The target was cell division protein ZapA from Oscillospiraceae.

Target sequence: MNRIKIILAGKEYTIQTEESVSYVKQLAESLDAKIEEFMQQNDALSMTSASMLVALGLMDDCIKAASDKDNLRKQVIDYLEEATRSRTEITELKKEIESLKQKNAMLEMKLMTFEQKEPDNGGTYGE

Starting minibinder sequence: PTLLEQVAPFIDLDSPRDRRFKRRLRRALEAGNEERFALAALGHALSMQGIDLEIIAPGEEPN

Predicted structure:
Amino acid sequence: MNRIKIILAGKEYTIQTEESVSYVKQLAESLDAKIEEFMQQNDALSMTSASMLVALGLMDDCIKAASDKDNLRKQVIDYLEEATRSRTEITELKKEIESLKQKNAMLEMKLMTFEQKEPDNGGTYGE
Amino acid sequence: PTLLEQVAPFIDLDSPRDRRFKRRLRRALEAGNEERFALAALGHALSMQGIDLEIIAPGEEPN
Repeated sequence: MNRIKIILAGKEYTIQTEESVSYVKQLAESLDAKIEEFMQQNDALSMTSASMLVALGLMDDCIKAASDKDNLRKQVIDYLEEATRSRTEITELKKEIESLKQKNAMLEMKLMTFEQKEPDNGGTYGE
Repeated sequence: PTLLEQVAPFIDLDSPRDRRFKRRLRRALEAGNEERFALAALGHALSMQGIDLEIIAPGEEPN
């Protein structure tokens, strides 16, 4: 458990966390910047009110990100199902291609044999 | 609108961490301490993003 002193809008606070000191100080700088941005835009806005606006924004971001995550999860599932169907189709087409290759080779062998066996037009039948 | 009304839709989560922050928010509201309420709200927002920390005002005892 780390106890880290930070500054928010010129006032000192203490953070208790298991996170690293470096990360917490970076986070505190980001929070401070957001709070001061609101106060600069409206100099009547207290640190407390600005902090609430920052908190609401962060909560809103979290809710939207969770919704986006669910949408992406559904999209990935759809893609995986389509990929599975495509893989099956490719496998069936490969089987058909091999079947046609075998048929073509057999027909080529038949044609080669047929060309070697010239039709017998000068028959001994006389007939 | 009150601070509680603004934050209420975001607090109603059923987890031990959220219940702890919910207690802090309620105590701050009952004491009329807007600073403690704002700090608890920030802590809760960060907890929703997976960052487990508490922001403690001067003179406040950790719980």

All structures described here, and all gains, losses and neutral effects, were computed rather than measured.

## Trial 1: positions 10 and 35

The binder substitutions p.Phe10Asn/p.Glu35Asp were disfavored by the calculation relative to the starting design, which remained the parent. A loop aromatic became a small amide, and an acidic side chain in helix 3 was shortened. Neither design could be placed reliably on the target, so contacts could not explain the decline.

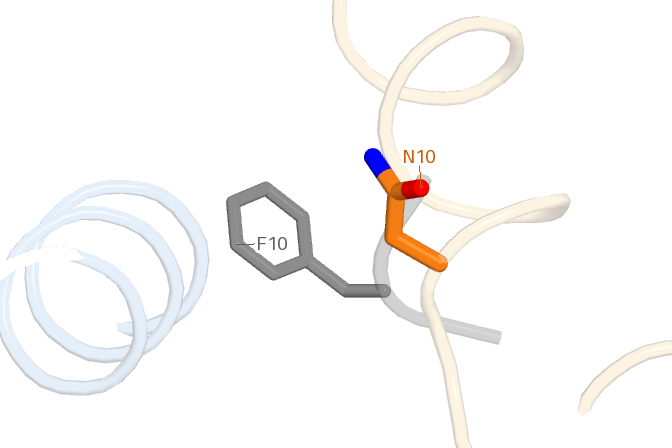
Close-up of p.Phe10Asn with the old binder overlaid on the new pose, the old side chain gray and the new one orange; target residues, blue when shown, are too distant to appear. Dashes in these pictures mark polar contacts in a single prediction; a bond that most other predictions lack is treated as absent in the text.

## Trial 2: position 46

The substitution p.Leu46Ile was predicted to be tolerated, with no real gain, and was not kept. It moved a side-chain branch closer to the backbone of helix 3 while preserving size and hydrophobicity. The binding mode stayed uncertain.

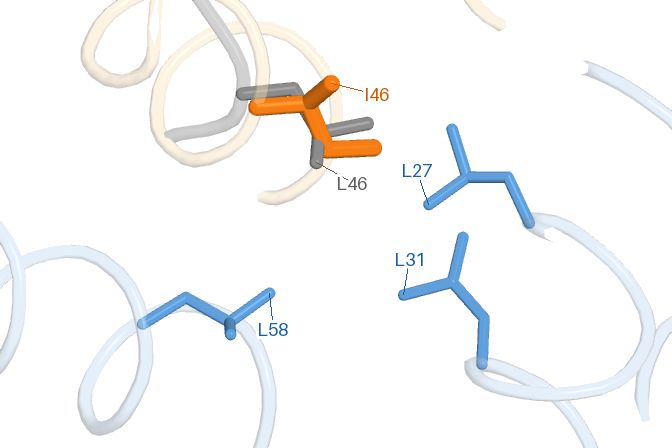
The p.Leu46Ile site with target Leu27, Leu31 and Leu58.

## Trial 3: positions 54 and 57

With p.Glu54Gln/p.Ala57Pro, predicted binding was essentially unchanged, and the parent was retained. The pair removed a negative charge from the binder's strand and put a rigid proline in the following loop. No dependable model of the complex emerged.

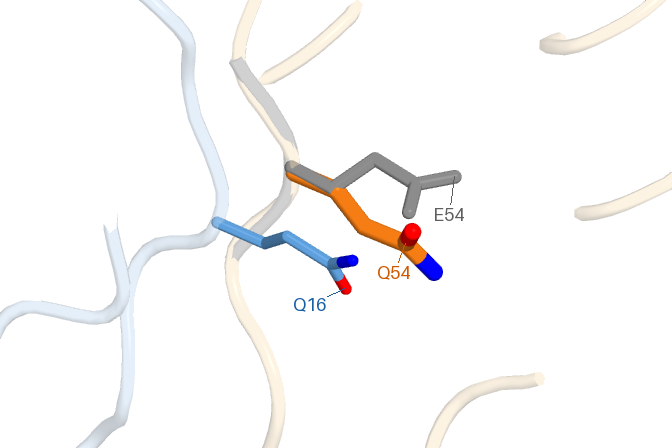
The p.Glu54Gln substitution beside target Gln16.

## Trial 4: positions 49, 54 and 57

The combination p.Gln49Met/p.Glu54Gln/p.Ala57Pro was neutral in the calculation and was not carried forward. Unlike the parent, however, it had a well-defined placement. Binder Met49, in helix 3, lay against target Leu58 and Cys62, binder Gln54 formed a main-chain hydrogen bond with the backbone of target Gln16, and binder Pro57 only grazed target Tyr13. The methionine was the sole difference from trial 3, suggesting that its nonpolar contacts helped settle the model without improving predicted affinity.

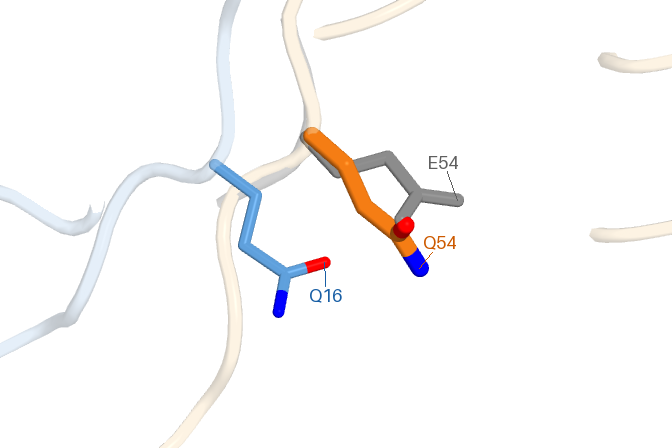
View of p.Glu54Gln and target Gln16.

## Trial 5: position 53

The p.Leu53Lys variant was predicted to bind worse and was discarded. A positive charge replaced a hydrophobic side chain in the loop just before the binder's strand. The position may prefer nonpolar chemistry, although no trustworthy contacts were available for either design.

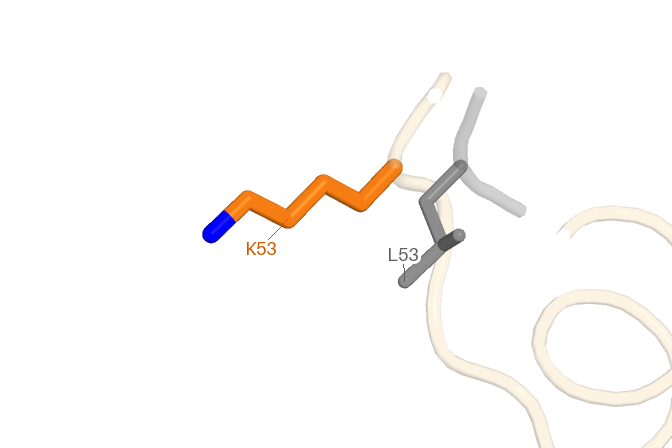
The p.Leu53Lys site, with the old binder superimposed on the new pose and no target residue near enough to draw.

## Trial 6: positions 45 and 53

Predicted binding was weaker with p.Ala45Phe/p.Leu53Ala, so the parent stayed. Helix 3 gained a bulky ring, while the loop before the strand lost most of a hydrophobic side chain. Crowding or lost packing could have been responsible, but the substitutions were not separated and the docking was unreliable.

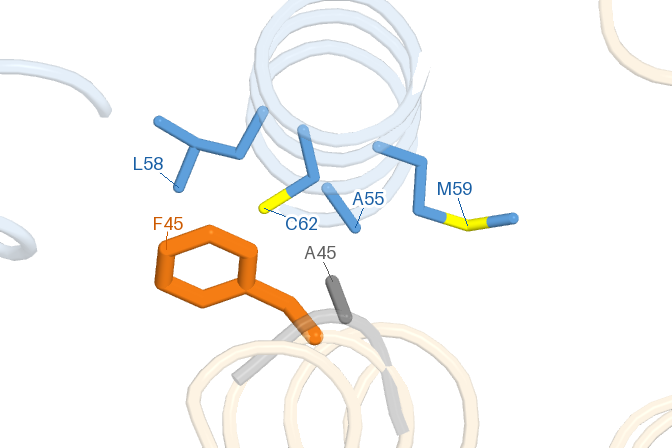
The p.Ala45Phe substitution among target Ala55, Leu58, Met59 and Cys62.

## Trial 7: position 53

On its own, p.Leu53Ile made little difference to predicted binding and was not adopted. The complex was now modelled clearly, with binder Ile53 reaching from its loop to target Ile15 and Thr17. Isoleucine was tolerated where lysine and the alanine-containing pair were not, consistent with a preference for a sizeable aliphatic side chain against this target strand.

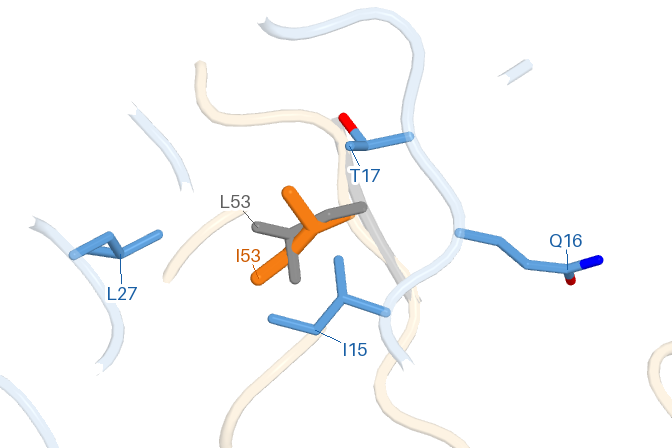
Close-up of p.Leu53Ile with target Ile15, Gln16, Thr17 and Leu27.

## Trial 8: positions 45 and 56

The pair p.Ala45Pro/p.Ile56Met was expected to reduce affinity and was dropped. Proline lacks the backbone hydrogen needed within a helix, and methionine lacks the beta branching that suits a strand. Either helix 3 or the binder's strand might therefore have suffered, but there was no credible interface to inspect.

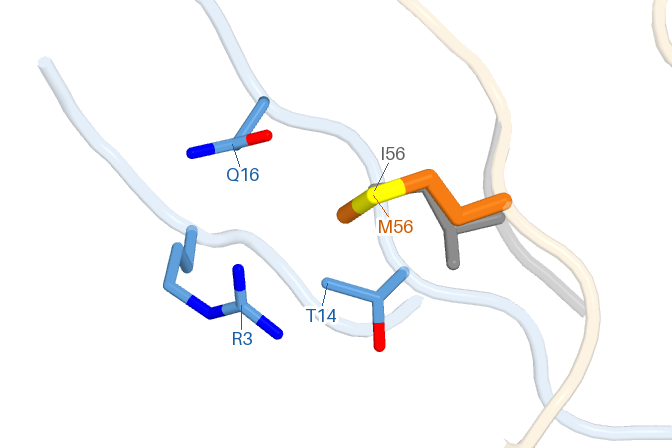
The p.Ile56Met site with target Arg3, Thr14 and Gln16.

## Trial 9: positions 45 and 56

The calculation disfavored p.Ala45Trp/p.Ile56Thr, leaving the parent in place. Tryptophan added considerable bulk to helix 3, while threonine kept the strand's branching but added polarity. The binder's placement remained unresolved. Every variant replacing binder Ala45 had fared worse, hinting that a small, helix-forming residue suited it, though each also carried a second substitution.

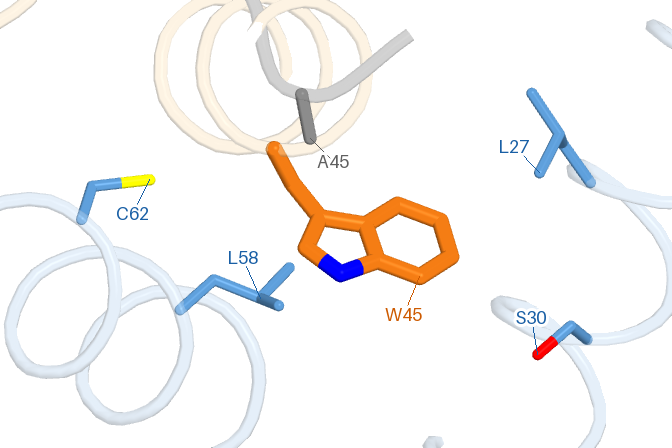
Overlay of the old binder on the new pose at p.Ala45Trp, with target Leu27, Ser30, Leu58 and Cys62.

## Trial 10: positions 42 and 52

Together, p.Leu42Ala/p.Asp52Ser were predicted to be damaging and were not kept. They removed hydrophobic surface from helix 3 and a negative charge from the following loop. The complex was too uncertain for the loss to be traced to a contact.

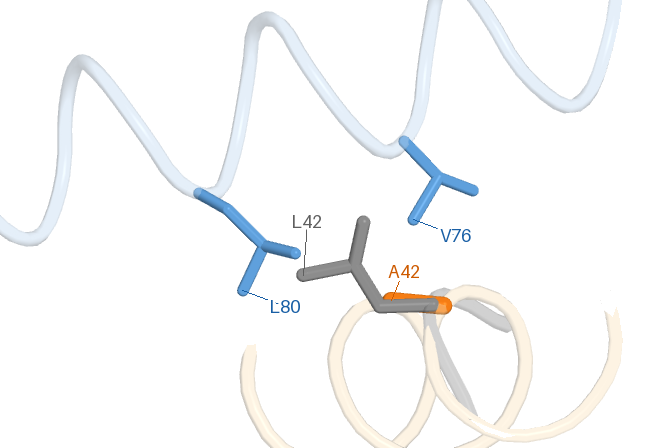
The p.Leu42Ala site with target Val76 and Leu80, the old binder superimposed on the new pose.

## Trial 11: position 10

The p.Phe10Met variant was predicted to bind about as well as the starting design, which continued as the parent. A flexible nonpolar side chain apparently stood in adequately for the ring in this binder loop, although neither model gave a reliable view of its target contacts.

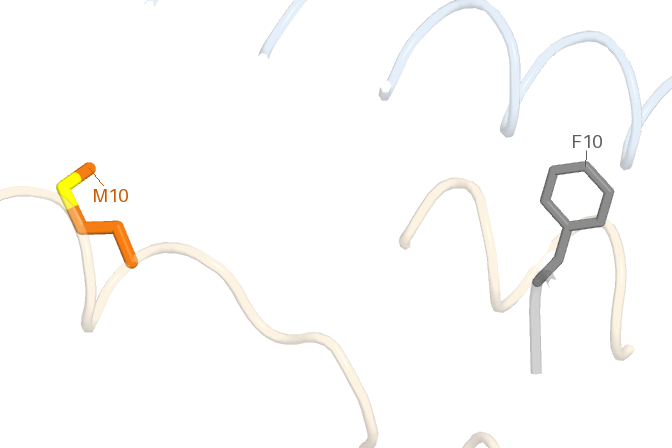
Overlay of the old binder on the new pose at p.Phe10Met, with no target residue in drawing range.

## Trial 12: position 21

The substitution p.Phe21His was favored by the calculation, and this variant became the parent. The binder now adopted a defined position on the target, yet its His21, in helix 2, made no persistent contact there. The smaller, more polar ring may have acted through the binder's own fold, since direct contacts did not account for the gain.

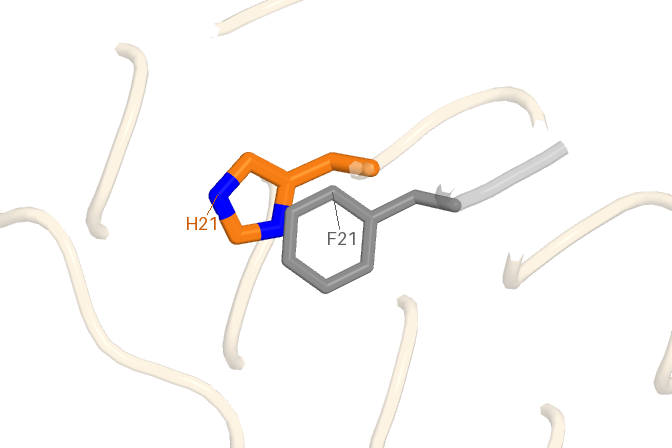
Close-up of p.Phe21His, with no target residue close enough to show.

## Trial 13: positions 3, 5 and 49

Adding p.Leu3Met/p.Glu5Asp/p.Gln49Met made predicted binding stronger, and all three were carried forward. In helix 1, binder Leu3 had rested on target Leu80, whereas Met3 had no consistent partner. Binder position 5 had none before or after.

In helix 3, binder Gln49 had hydrogen-bonded to the backbone of target Leu58 and touched target Cys62, whereas Met49 made a nonpolar contact with target Leu58. Elsewhere, binder Ile51 gained contact with target Leu27, and binder Leu46 lost contact with target Leu58. Methionine plausibly suited this hydrophobic patch, but it was not tested alone and had been part of a neutral combination in trial 4.

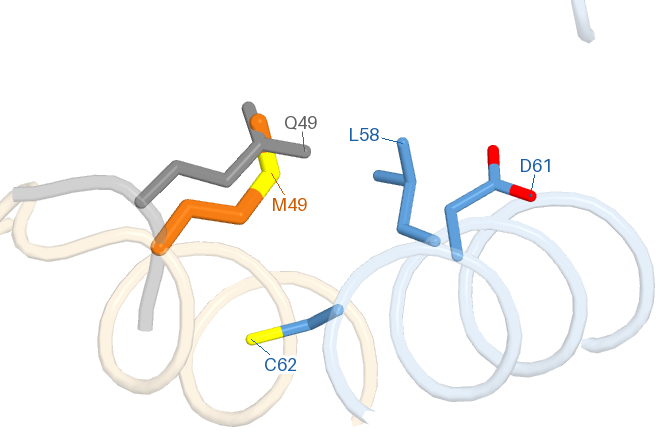
The p.Gln49Met substitution with target Leu58, Asp61 and Cys62.

## Trial 14: position 42

With p.Leu42Tyr, the binder was predicted to bind far worse, and the substitution was rejected. Binder Leu42, in helix 3, had nestled against target Val54 and Ala55, but with tyrosine the complex could no longer be modelled reliably. The longer, rigid side chain and its hydroxyl probably did not fit this close nonpolar contact.

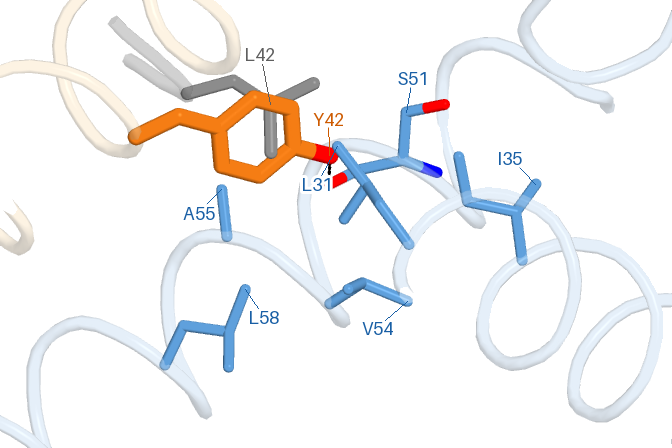
The p.Leu42Tyr site among target Leu31, Ile35, Ser51, Val54, Ala55 and Leu58.

## Trial 15: positions 8 and 54

The pair p.Ala8Leu/p.Glu54Gln was expected to enhance affinity and was incorporated into the parent. Binder position 8, in helix 1, had no lasting target contact as either residue. In the strand, binder Gln54 kept the backbone hydrogen bond that Glu54 had made with target Gln16, a bond that needs no particular side-chain charge.

Binder Phe10 gained contact with target Leu56, while binder His44 and Ala45 lost theirs with target Met59, and binder Ile51 lost its contact with target Leu27. These shifts did not readily explain the improvement, and neither substitution could be credited alone.

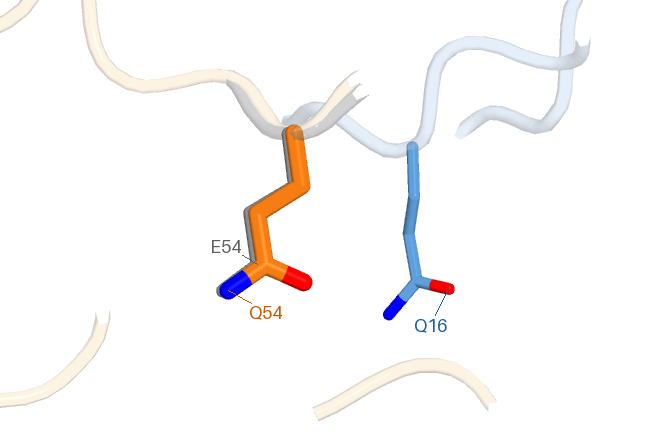
Close-up of p.Glu54Gln next to target Gln16.

## Trial 16: position 38

The substitution p.Ala38Glu was predicted to be severely damaging, so the parent was retained. The methyl group of binder Ala38, in helix 3, had sat against target Thr48 and Met52. With glutamate, the binder lost its defined placement. A likely reason was that a longer, charged side chain could neither fit nor stay hydrated in that space.

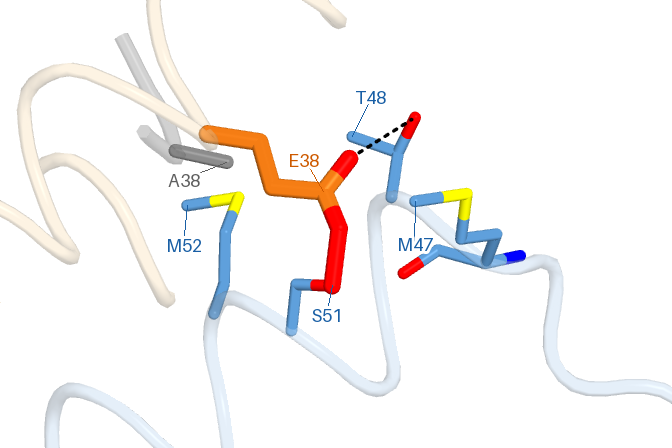
The p.Ala38Glu site with target Met47, Thr48, Ser51 and Met52.

## Trial 17: position 40

Predicted binding was much stronger with p.Ala40Ile, which was kept. Neither alanine nor isoleucine at this helix 3 position contacted the target consistently, but contacts changed around helix 1. Binder Gln6 now met target Leu56, binder Val7 met target Met59, and binder Phe10 exchanged target Leu56 for Asp60. Contacts of binder Met3 with target Leu53 and of binder Ile56 with target Thr14, both packing interactions, were lost.

The larger hydrophobic side chain may have filled space within the binder and adjusted how helix 1 faced the target. The gain belonged to this single substitution, although that mechanism remained an inference.

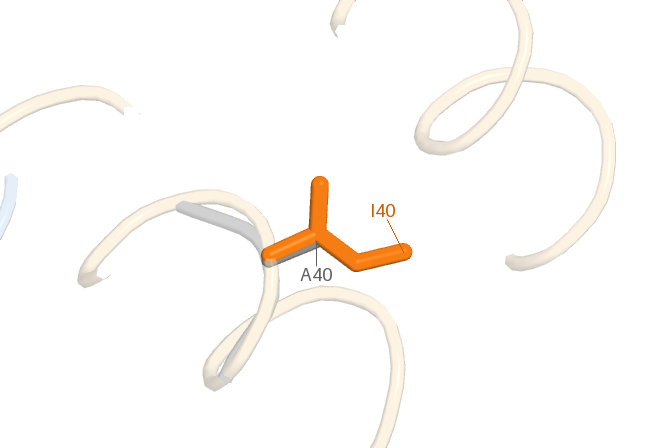
View of p.Ala40Ile, with no target residue near enough to include.

## Trial 18: position 54

The reversion p.Gln54Glu left predicted affinity about the same, and the parent kept Gln54. Both versions of this strand residue hydrogen-bonded to target Gln16 through the two backbones. The side-chain charge thus appeared unimportant, in line with trials 3 and 4.

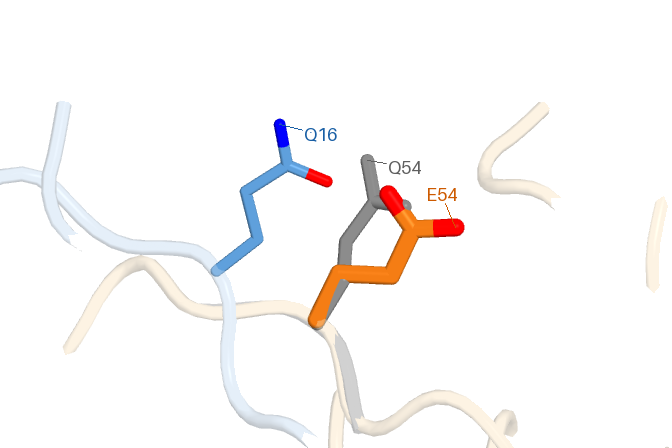
The p.Gln54Glu substitution beside target Gln16.

## Final design and target preferences

The best design came from trial 17 and was predicted to bind far better than the start, with a confidently modelled interface. It carried p.Leu3Met/p.Glu5Asp/p.Ala8Leu/p.Phe21His/p.Ala40Ile/p.Gln49Met/p.Glu54Gln.

Final sequence: PTMLDQVLPFIDLDSPRDRRHKRRLRRALEAGNEERFALIALGHALSMMGIDLQIIAPGEEPN

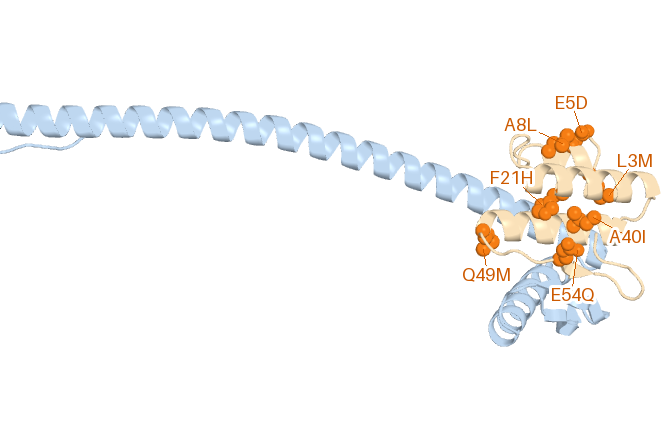
The whole final complex, with the target pale blue, the binder pale orange and side chains that differ from the start as orange spheres.

The predictions favored a largely hydrophobic face of binder helix 3 against the target's helical surface. Small residues suited the close approaches: binder Ala38 at target Met52 and, less certainly, binder Ala45 at target Ala55, Leu58 and Met59. Larger nonpolar side chains surrounded them, with binder Leu42 on target Val54 and Ala55, binder Leu46 on target Leu27, and binder Met48 and Met49 around target Cys62. Binder Glu35 added a salt bridge to target Lys11 and a hydrogen bond to target Tyr13, while binder Gln6, Val7 and Phe10 together covered target Leu56, Met59, Asp60 and Ile63.

The models also favored strand pairing, through backbone hydrogen bonds from binder positions 54 and 56 to target Gln16 and Thr14. Glutamine and glutamate served similarly at binder position 54, while aliphatic binder Leu53 and Ile55 covered target Ile15. Away from direct contact, the calculation preferred histidine at binder position 21 and, strongly, isoleucine at 40.

The clearest things to avoid, according to the predictions, were a long, charged side chain at binder position 38 and a bulky, polar aromatic at 42. Lysine at binder position 53 was also disfavored, as were large rings or proline at 45, though the evidence at 45 came only from paired substitutions.